# Designing a minibinder against the putative HNH nuclease YajD

A surface that mixes charged, polar and nonpolar groups sets a binder a difficult chemical problem: it must cover the greasy parts while giving the polar parts partners to replace the water they lose. The site studied here, on the putative HNH nuclease YajD from Clostridia, was such a surface, spread over helices, loops and a piece of strand. The binder was a helical protein of 82 residues. All structures and binding outcomes below came from computation, and none was measured.

Target sequence, possibly one domain of the protein: MHENHYKHKKHKEWREKVLRRDKYLCQECLRYGKRISATIAHHIKPVSEYPELKYKVENGRSLCLACHNKIHPEKGGNWK

Starting binder: MSFEERVEELNLSPDFRELALIHADVFEIMDKHLGEEISEEELREMKLTMFEQSVAQFREVPGGVSDEEVERLRRLVKEDLQ

Co-folded model of the target and the binder:
């Protein structure tokens, strides 16, 4: 219970740092010259294979909902 | 009553509720780090633009959310940003 709260806090802090670094812009849309807001920090390397990178800012990339769903189509309807 | 508690009272579908709660988190981040860098009006417009972009993208996904549900959340967001 308390360790789950601690992990939620670290994840929120990681997301905060990734979004701030990326100036709250979807990095994929930016590649195409579009300035679209991002709300999702995406793990570049999957945590299942790289658990040591879970909270590393360099392993985060800010995405809008649409771009995130294109990468994770099985989660598009469940969003996240 | 916190924004998160107000969102829970809207009785939103699970996926749309999660969209709302993610925006609550991001709005707090923006308040913390942009609140003294830009005017309150500019910050409000950034938040609204971000919210409306996300809603538009969410509504493109099959399985939908009703217009009434969207309007309930939009009203809450606009009130919270006042």
């Amino acid at each position: 219970m308390h360790e789950n709260h601690y992990k939620h806090k670290k994840h929120k802090e990681w997301r905060e740092k990734v979004l701030r670094r990326d100036k709250y812009l979807c990095q994929e849309c930016l590649r195409y010259g579009k300035r679209i807001s991002a709300t999702i920090a995406h793990h570049i390397k999957p945590v299942s294979e790289y658990p040591e990178l879970k909270y590393k800012v360099e392993n985060g990339r800010s995405l809008c909902l649409a771009c995130h769903n294109k990468i994770h189509p099985e989660k598009g309807g469940n969003w996240k | 009553m916190s924004f998160e508690e107000r969102v829970e009272e809207l009785n939103l579908s699970p996926d749309f509720r999660e969209l709302a709660l993610i925006h609550a988190d991001v709005f707090e981040i923006m308040d913390k780090h942009l609140g003294e860098e830009i005017s309150e009006e500019e910050l409000r417009e950034m938040k609204l633009t971000m919210f409306e972009q996300s809603v538009a993208q969410f509504r493109e996904v099959p399985g939908g959310v009703s217009d009434e549900e969207v309007e309930r959340l939009r009203r809450l967001v606009k009130e919270d940003l006042q």

The binder met the target through its second and third helices. Each round changed one binder residue and compared the variant with the baseline, the best design up to that point.

## Round 1: glutamine 53 to asparagine

Gln53, in the third helix, hydrogen-bonded to both the backbone and the side chain of the target's Ser37. The substitution to asparagine reduced predicted affinity, and the starting design remained the baseline. The variant could not be placed confidently on the target. Asparagine keeps the amide but is one carbon shorter, so it may have fallen short of the serine.

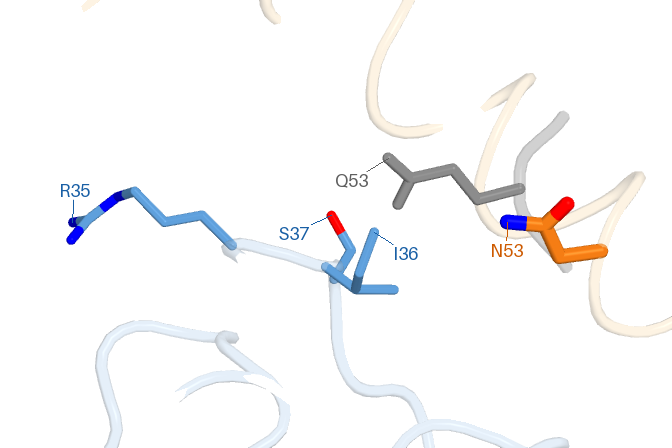
Glutamine 53 to asparagine near the target's Ile36 and Ser37, with the old side chain in gray, the new one in orange and target residues in blue. Dashes in these pictures mark polar contacts in a single prediction; some don't hold up in repeat predictions, and the text doesn't count them.

## Round 2: glutamine 53 to tyrosine

The same glutamine, partner to the target's Ser37, next became tyrosine. What this did to predicted binding was weaken it, and it was set aside. No reliable pose emerged. A rigid ring tipped with a hydroxyl probably could not reproduce the amide's hydrogen bonds.

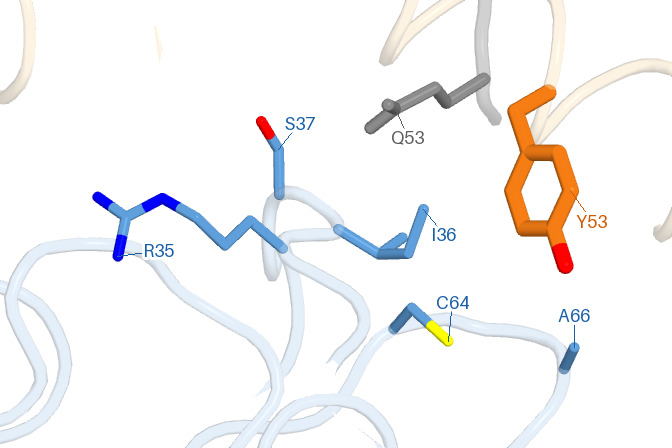
Glutamine 53 to tyrosine, with the target's Arg35, Ile36 and Ser37.

## Round 3: isoleucine 29 to valine

Ile29, in the second helix, rested against the target's Glu16 and Tyr24. With valine there, the binder's expected affinity fell, so isoleucine stayed. The variant's placement was uncertain, but a plausible reading is that the shorter side chain reached too little of the target.

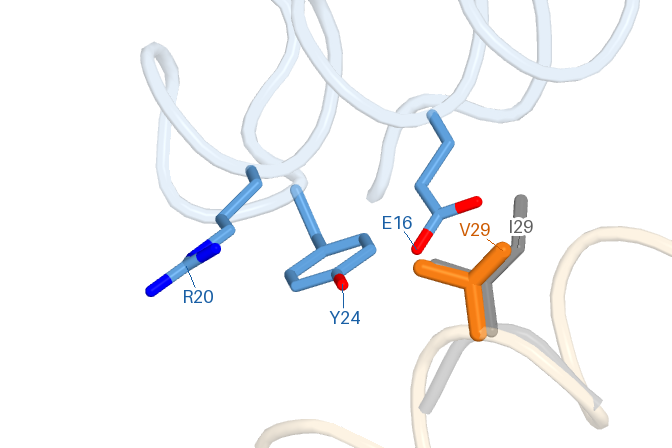
Isoleucine 29 to valine, with the target's Glu16, Arg20 and Tyr24.

## Round 4: glutamine 57 to valine

Gln57, in the third helix, lay against the target's Cys64, Leu65 and Ala66 and hydrogen-bonded to the backbone of the latter two. The valine substitution lowered computed affinity and was dropped. Its binding mode was unresolved. Valine's side chain cannot form hydrogen bonds, which may have left those backbone groups without a partner.

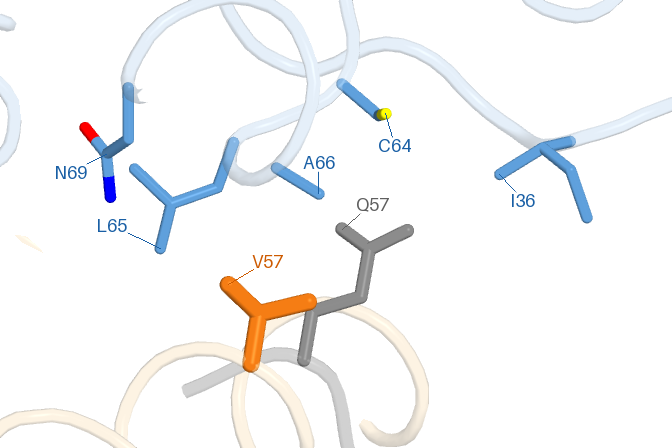
Glutamine 57 to valine, with the target's Cys64, Leu65 and Ala66.

## Round 5: lysine 32 to glutamate

Lys32, in the second helix, formed a salt bridge with the target's Glu16. Reversing its charge weakened modelled binding, and lysine was retained. No trustworthy complex was obtained, but an attraction had presumably become a repulsion between carboxylates.

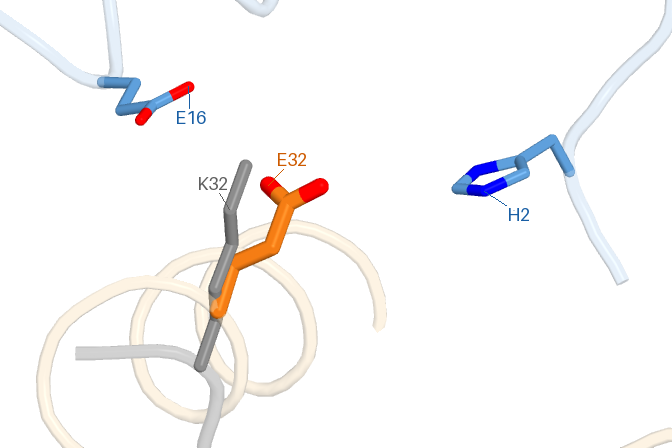
Lysine 32 to glutamate, with the target's His2 and Glu16.

## Round 6: histidine 23 to phenylalanine

His23, also in the second helix, touched Thr39 on the target's strand. When the binder carried phenylalanine instead, its predicted affinity fell, and the baseline stood. The variant found no dependable position. Histidine's smaller, polar ring may suit the threonine better, though the contacts did not establish why.

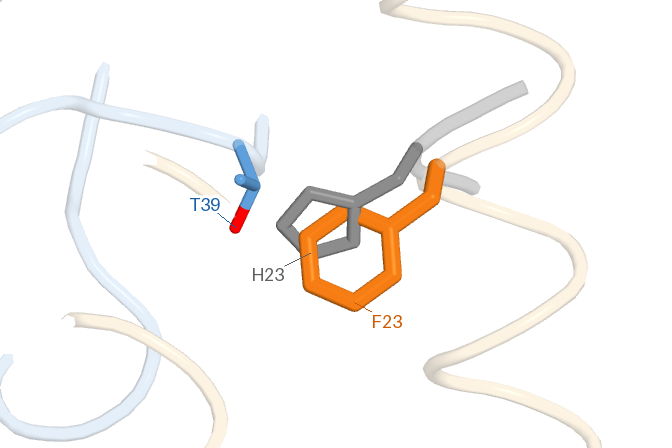
Histidine 23 to phenylalanine beside the target's Thr39.

## Round 7: isoleucine 29 to methionine

Ile29, lying on the target's Glu16 and Tyr24, was now replaced by methionine. The substitution greatly enhanced predicted affinity, and this variant became the baseline.

Met29 kept the contact with Glu16 but gave up Tyr24. Elsewhere, the binder's Val26 gained packing against that tyrosine, and its Gln53 against the target's Ile36. Set beside the valine result, this suggested that a long, flexible, unbranched side chain let the helices seat better than a branched one did.

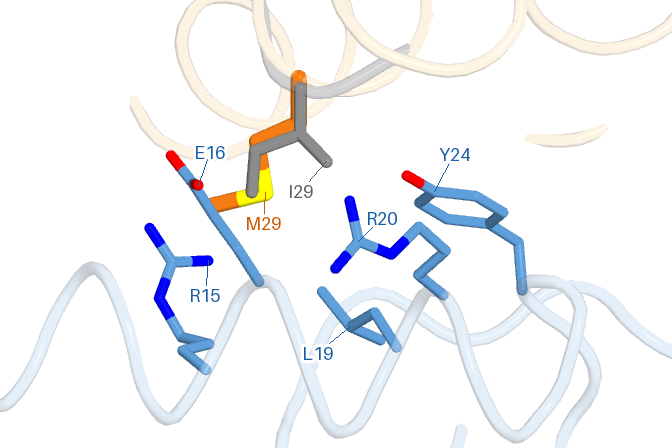
Isoleucine 29 to methionine, with the target's Arg15, Glu16 and Tyr24.

## Round 8: phenylalanine 58 to leucine

In the baseline, Phe58 of the third helix contacted the target's Leu65 and Trp79. What leucine did to predicted binding was weaken it severely, so phenylalanine stayed. Leu58 still met Leu65 but no longer reached Trp79. The broad aromatic ring probably covered nonpolar surface that leucine could not.

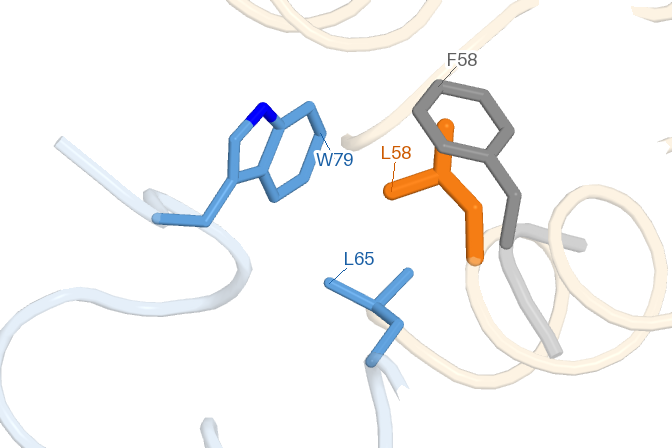
Phenylalanine 58 to leucine, with the target's Leu65 and Trp79.

## Round 9: methionine 50 to threonine

Met50, in the third helix, stretched across the target's Tyr24, Ser37 and Thr39. With threonine in its place, expected affinity fell steeply, and the change was rejected. No convincing pose remained. A short, branched side chain was unlikely to span those residues.

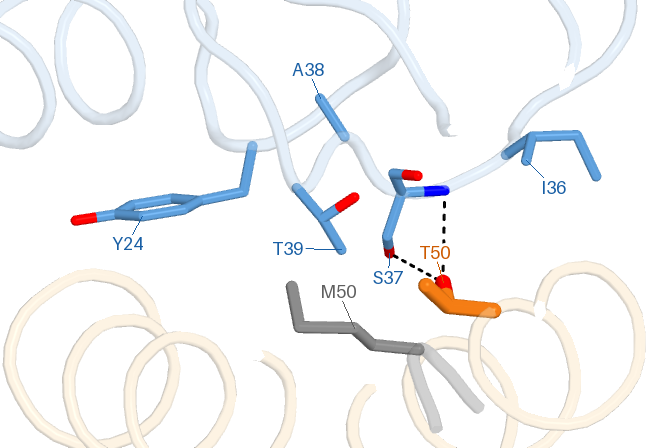
Methionine 50 to threonine, with the target's Tyr24, Ser37 and Thr39.

## Round 10: glutamine 53 to glycine

Gln53 by now leaned on the target's Ile36 as well as bonding to Ser37. The glycine substitution sharply reduced computed affinity and was discarded. The variant could not be docked with confidence. Glycine offers no side chain for either interaction and tends to destabilize helices. Together with asparagine and tyrosine, it pointed to a need for an amide at glutamine's length.

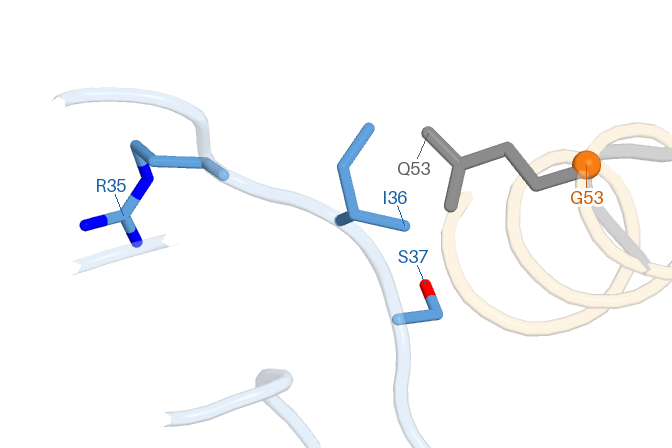
Glutamine 53 to glycine, with the variant laid onto the earlier design's pose near the target's Ile36 and Ser37.

## Round 11: methionine 50 to leucine

Met50, spanning the target's Tyr24, Ser37 and Thr39, was changed to leucine. This weakened predicted binding greatly, and methionine was kept. Again the complex was poorly defined. Leucine is nonpolar and similar in volume, so greasiness alone seemed insufficient. Like threonine, it is branched and lacks methionine's reach.

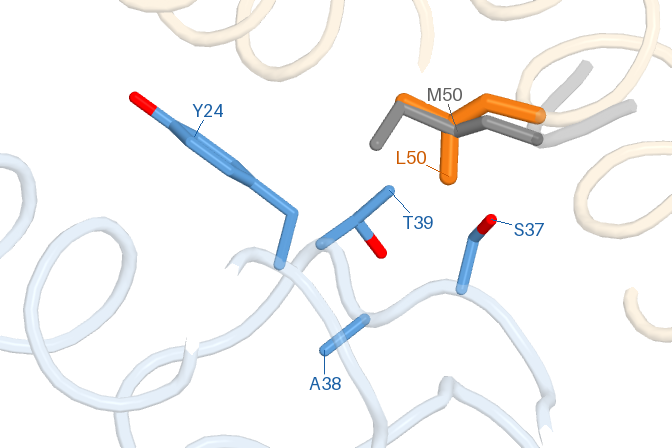
Methionine 50 to leucine, with the target's Tyr24, Ser37 and Thr39.

## Round 12: valine 26 to proline

Val26 sat within the second helix, against the target's Tyr24 and Thr39. When the binder carried proline there, its modelled affinity fell a long way, leaving the baseline unchanged. No secure placement was found. Proline lacks the backbone hydrogen that a helix needs, so it probably distorted the helix carrying many of the contacts.

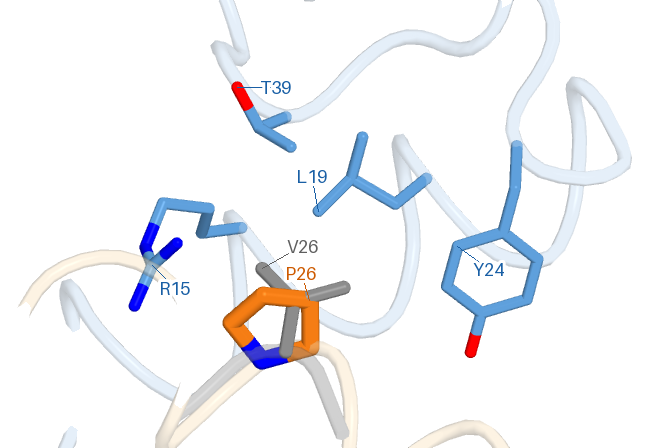
Valine 26 to proline, with the variant laid onto the earlier design's pose near the target's Tyr24 and Thr39.

## Round 13: glutamine 57 to asparagine

Gln57 still packed along the target's Cys64 to Ala66, bonding to the backbone of Leu65 and Ala66. The asparagine substitution markedly reduced predicted affinity and was not adopted. Its pose was uncertain. Whereas valine had removed the amide, asparagine only drew it back, suggesting that its position mattered as well as its presence.

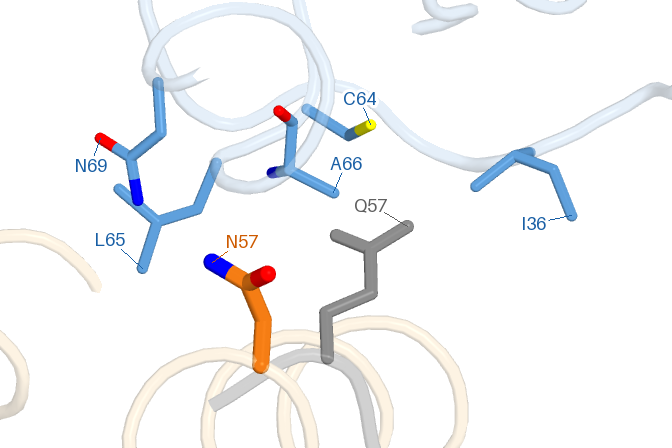
Glutamine 57 to asparagine, with the target's Cys64, Leu65 and Ala66.

## Round 14: proline 62 to lysine

Pro62, in the third helix, had no consistent contact with the target. What lysine did to predicted binding was strengthen it, and the change joined Met29 in the baseline.

Lys62 packed against Gly76 in a target loop. The binder's Ile22 also picked up contact with the target's Thr39, and its Val61 with Asn69. No salt bridge appeared for the lysine, so its reach, or the backbone freedom gained by removing proline, was a likelier cause than its charge.

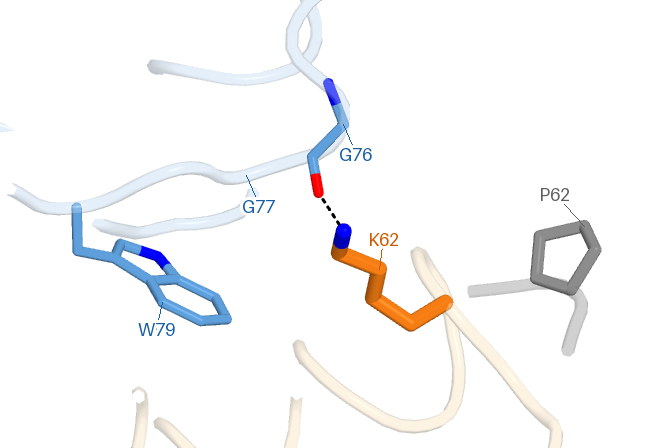
Proline 62 to lysine, with the old binder laid onto the new pose near the target's Gly76, Gly77 and Trp79.

## Round 15: phenylalanine 58 to leucine

This change was tried again with Lys62 present, where Phe58 still touched the target's Leu65 and Trp79. With leucine, expected affinity fell, and phenylalanine was retained. Leu58 only grazed Leu65, and the binder's Gln57 lost its packing on that same residue. The ring therefore seemed to support its neighbour's fit as well as its own.

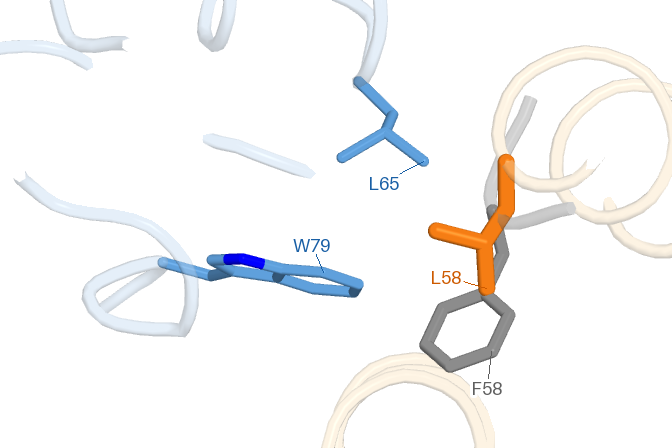
Phenylalanine 58 to leucine, shown with the target's Leu65 and Trp79.

## Round 16: valine 61 to isoleucine

Val61, in the third helix, rested on the target's Asn69. The isoleucine substitution enhanced predicted affinity and was carried forward with Met29 and Lys62.

Ile61 kept Asn69 and also reached the target's Leu65, so its extra carbon probably filled space beside that nonpolar side chain. Farther away, the binder's His33 gained a hydrogen bond to the target's Glu16, perhaps through a small shift in seating.

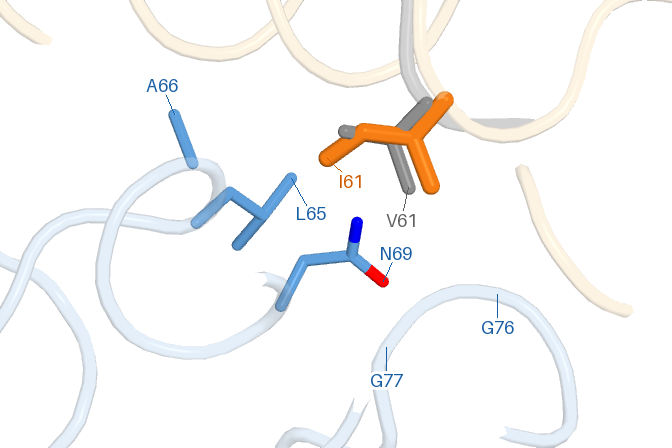
Valine 61 to isoleucine, with the target's Leu65, Ala66 and Asn69.

## Round 17: threonine 49 to valine

Thr49, in the third helix, only brushed the target's Ser37. Changing it to valine left computed binding about as it was, and the baseline kept threonine. Val49 made the same marginal contact. The two side chains are alike in shape, and the hydroxyl apparently contributed little here.

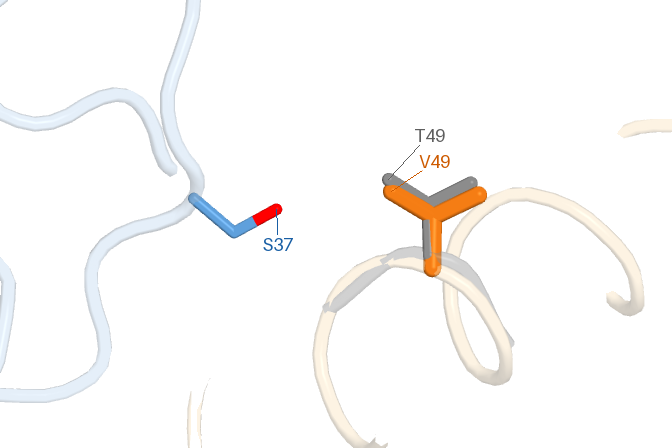
Threonine 49 to valine beside the target's Ser37.

## Round 18: glutamine 57 to tyrosine

Gln57, still fitted against the target's Cys64 and bonded to the backbone of Leu65 and Ala66, was replaced by tyrosine. The binder's predicted affinity fell sharply, and the change was dropped. No credible pose was obtained. The ring was probably too bulky and, like valine and asparagine, could not put an amide where glutamine did.

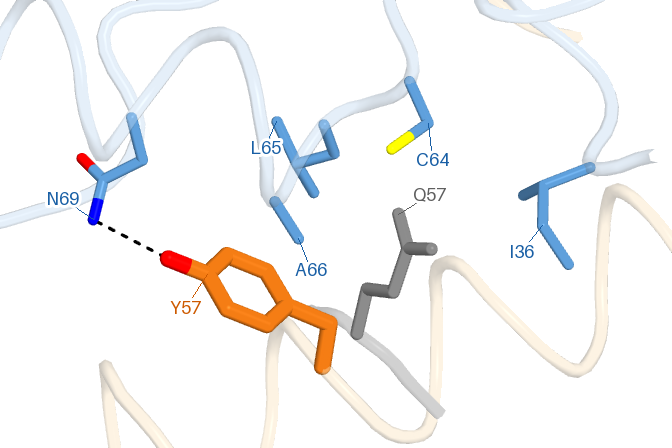
Glutamine 57 to tyrosine, with the target's Cys64, Leu65 and Ala66.

## The resulting design

The best design was that of round 16, combining isoleucine 29 to methionine, proline 62 to lysine and valine 61 to isoleucine. Its interface was modelled with confidence, and its predicted binding was far stronger than that of the starting design.

Final binder: MSFEERVEELNLSPDFRELALIHADVFEMMDKHLGEEISEEELREMKLTMFEQSVAQFREIKGGVSDEEVERLRRLVKEDLQ

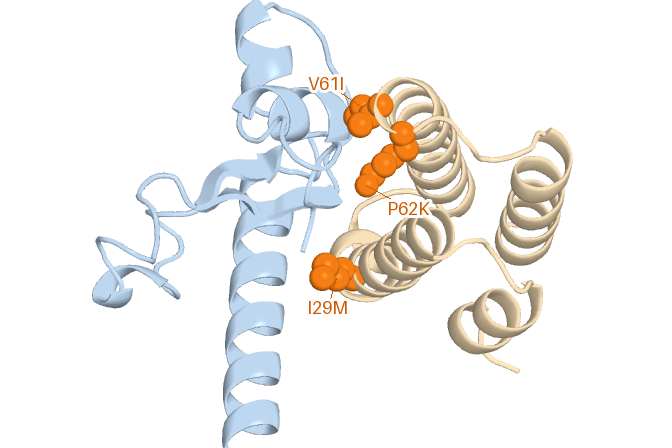
The whole final complex, with the target in pale blue, the binder in pale orange and the side chains that differ from the start as orange spheres.

## What this target wants from a binder

On the third helix, the predictions favored glutamine at binder positions 53 and 57, where its amide reached the target's Ser37 and the backbone of Leu65 and Ala66. They favored methionine at 50, across the target's Tyr24, Ser37 and Thr39. Around the target's Leu65 they preferred an aromatic ring at 58 and isoleucine at 61, with lysine at 62 extending to the target's Gly76 and Trp79.

On the second helix, they favored flexible methionine at 29, against the target's Arg15 and Glu16, and a positive charge at 32 to pair with Glu16. Histidine at 23 and valine at 26 suited the region around the target's Thr39. The binder's Glu18 and Asp25 formed salt bridges with the target's Lys80 and Lys12 respectively, though neither position was varied.

The predictions disfavored shortening or enlarging either glutamine, branched side chains at 29 or 50, leucine at 58, phenylalanine at 23, a negative charge at 32 and proline at 26. Overall, they rewarded side chains with the length and shape to reach their partners, and similar chemistry alone was seldom enough.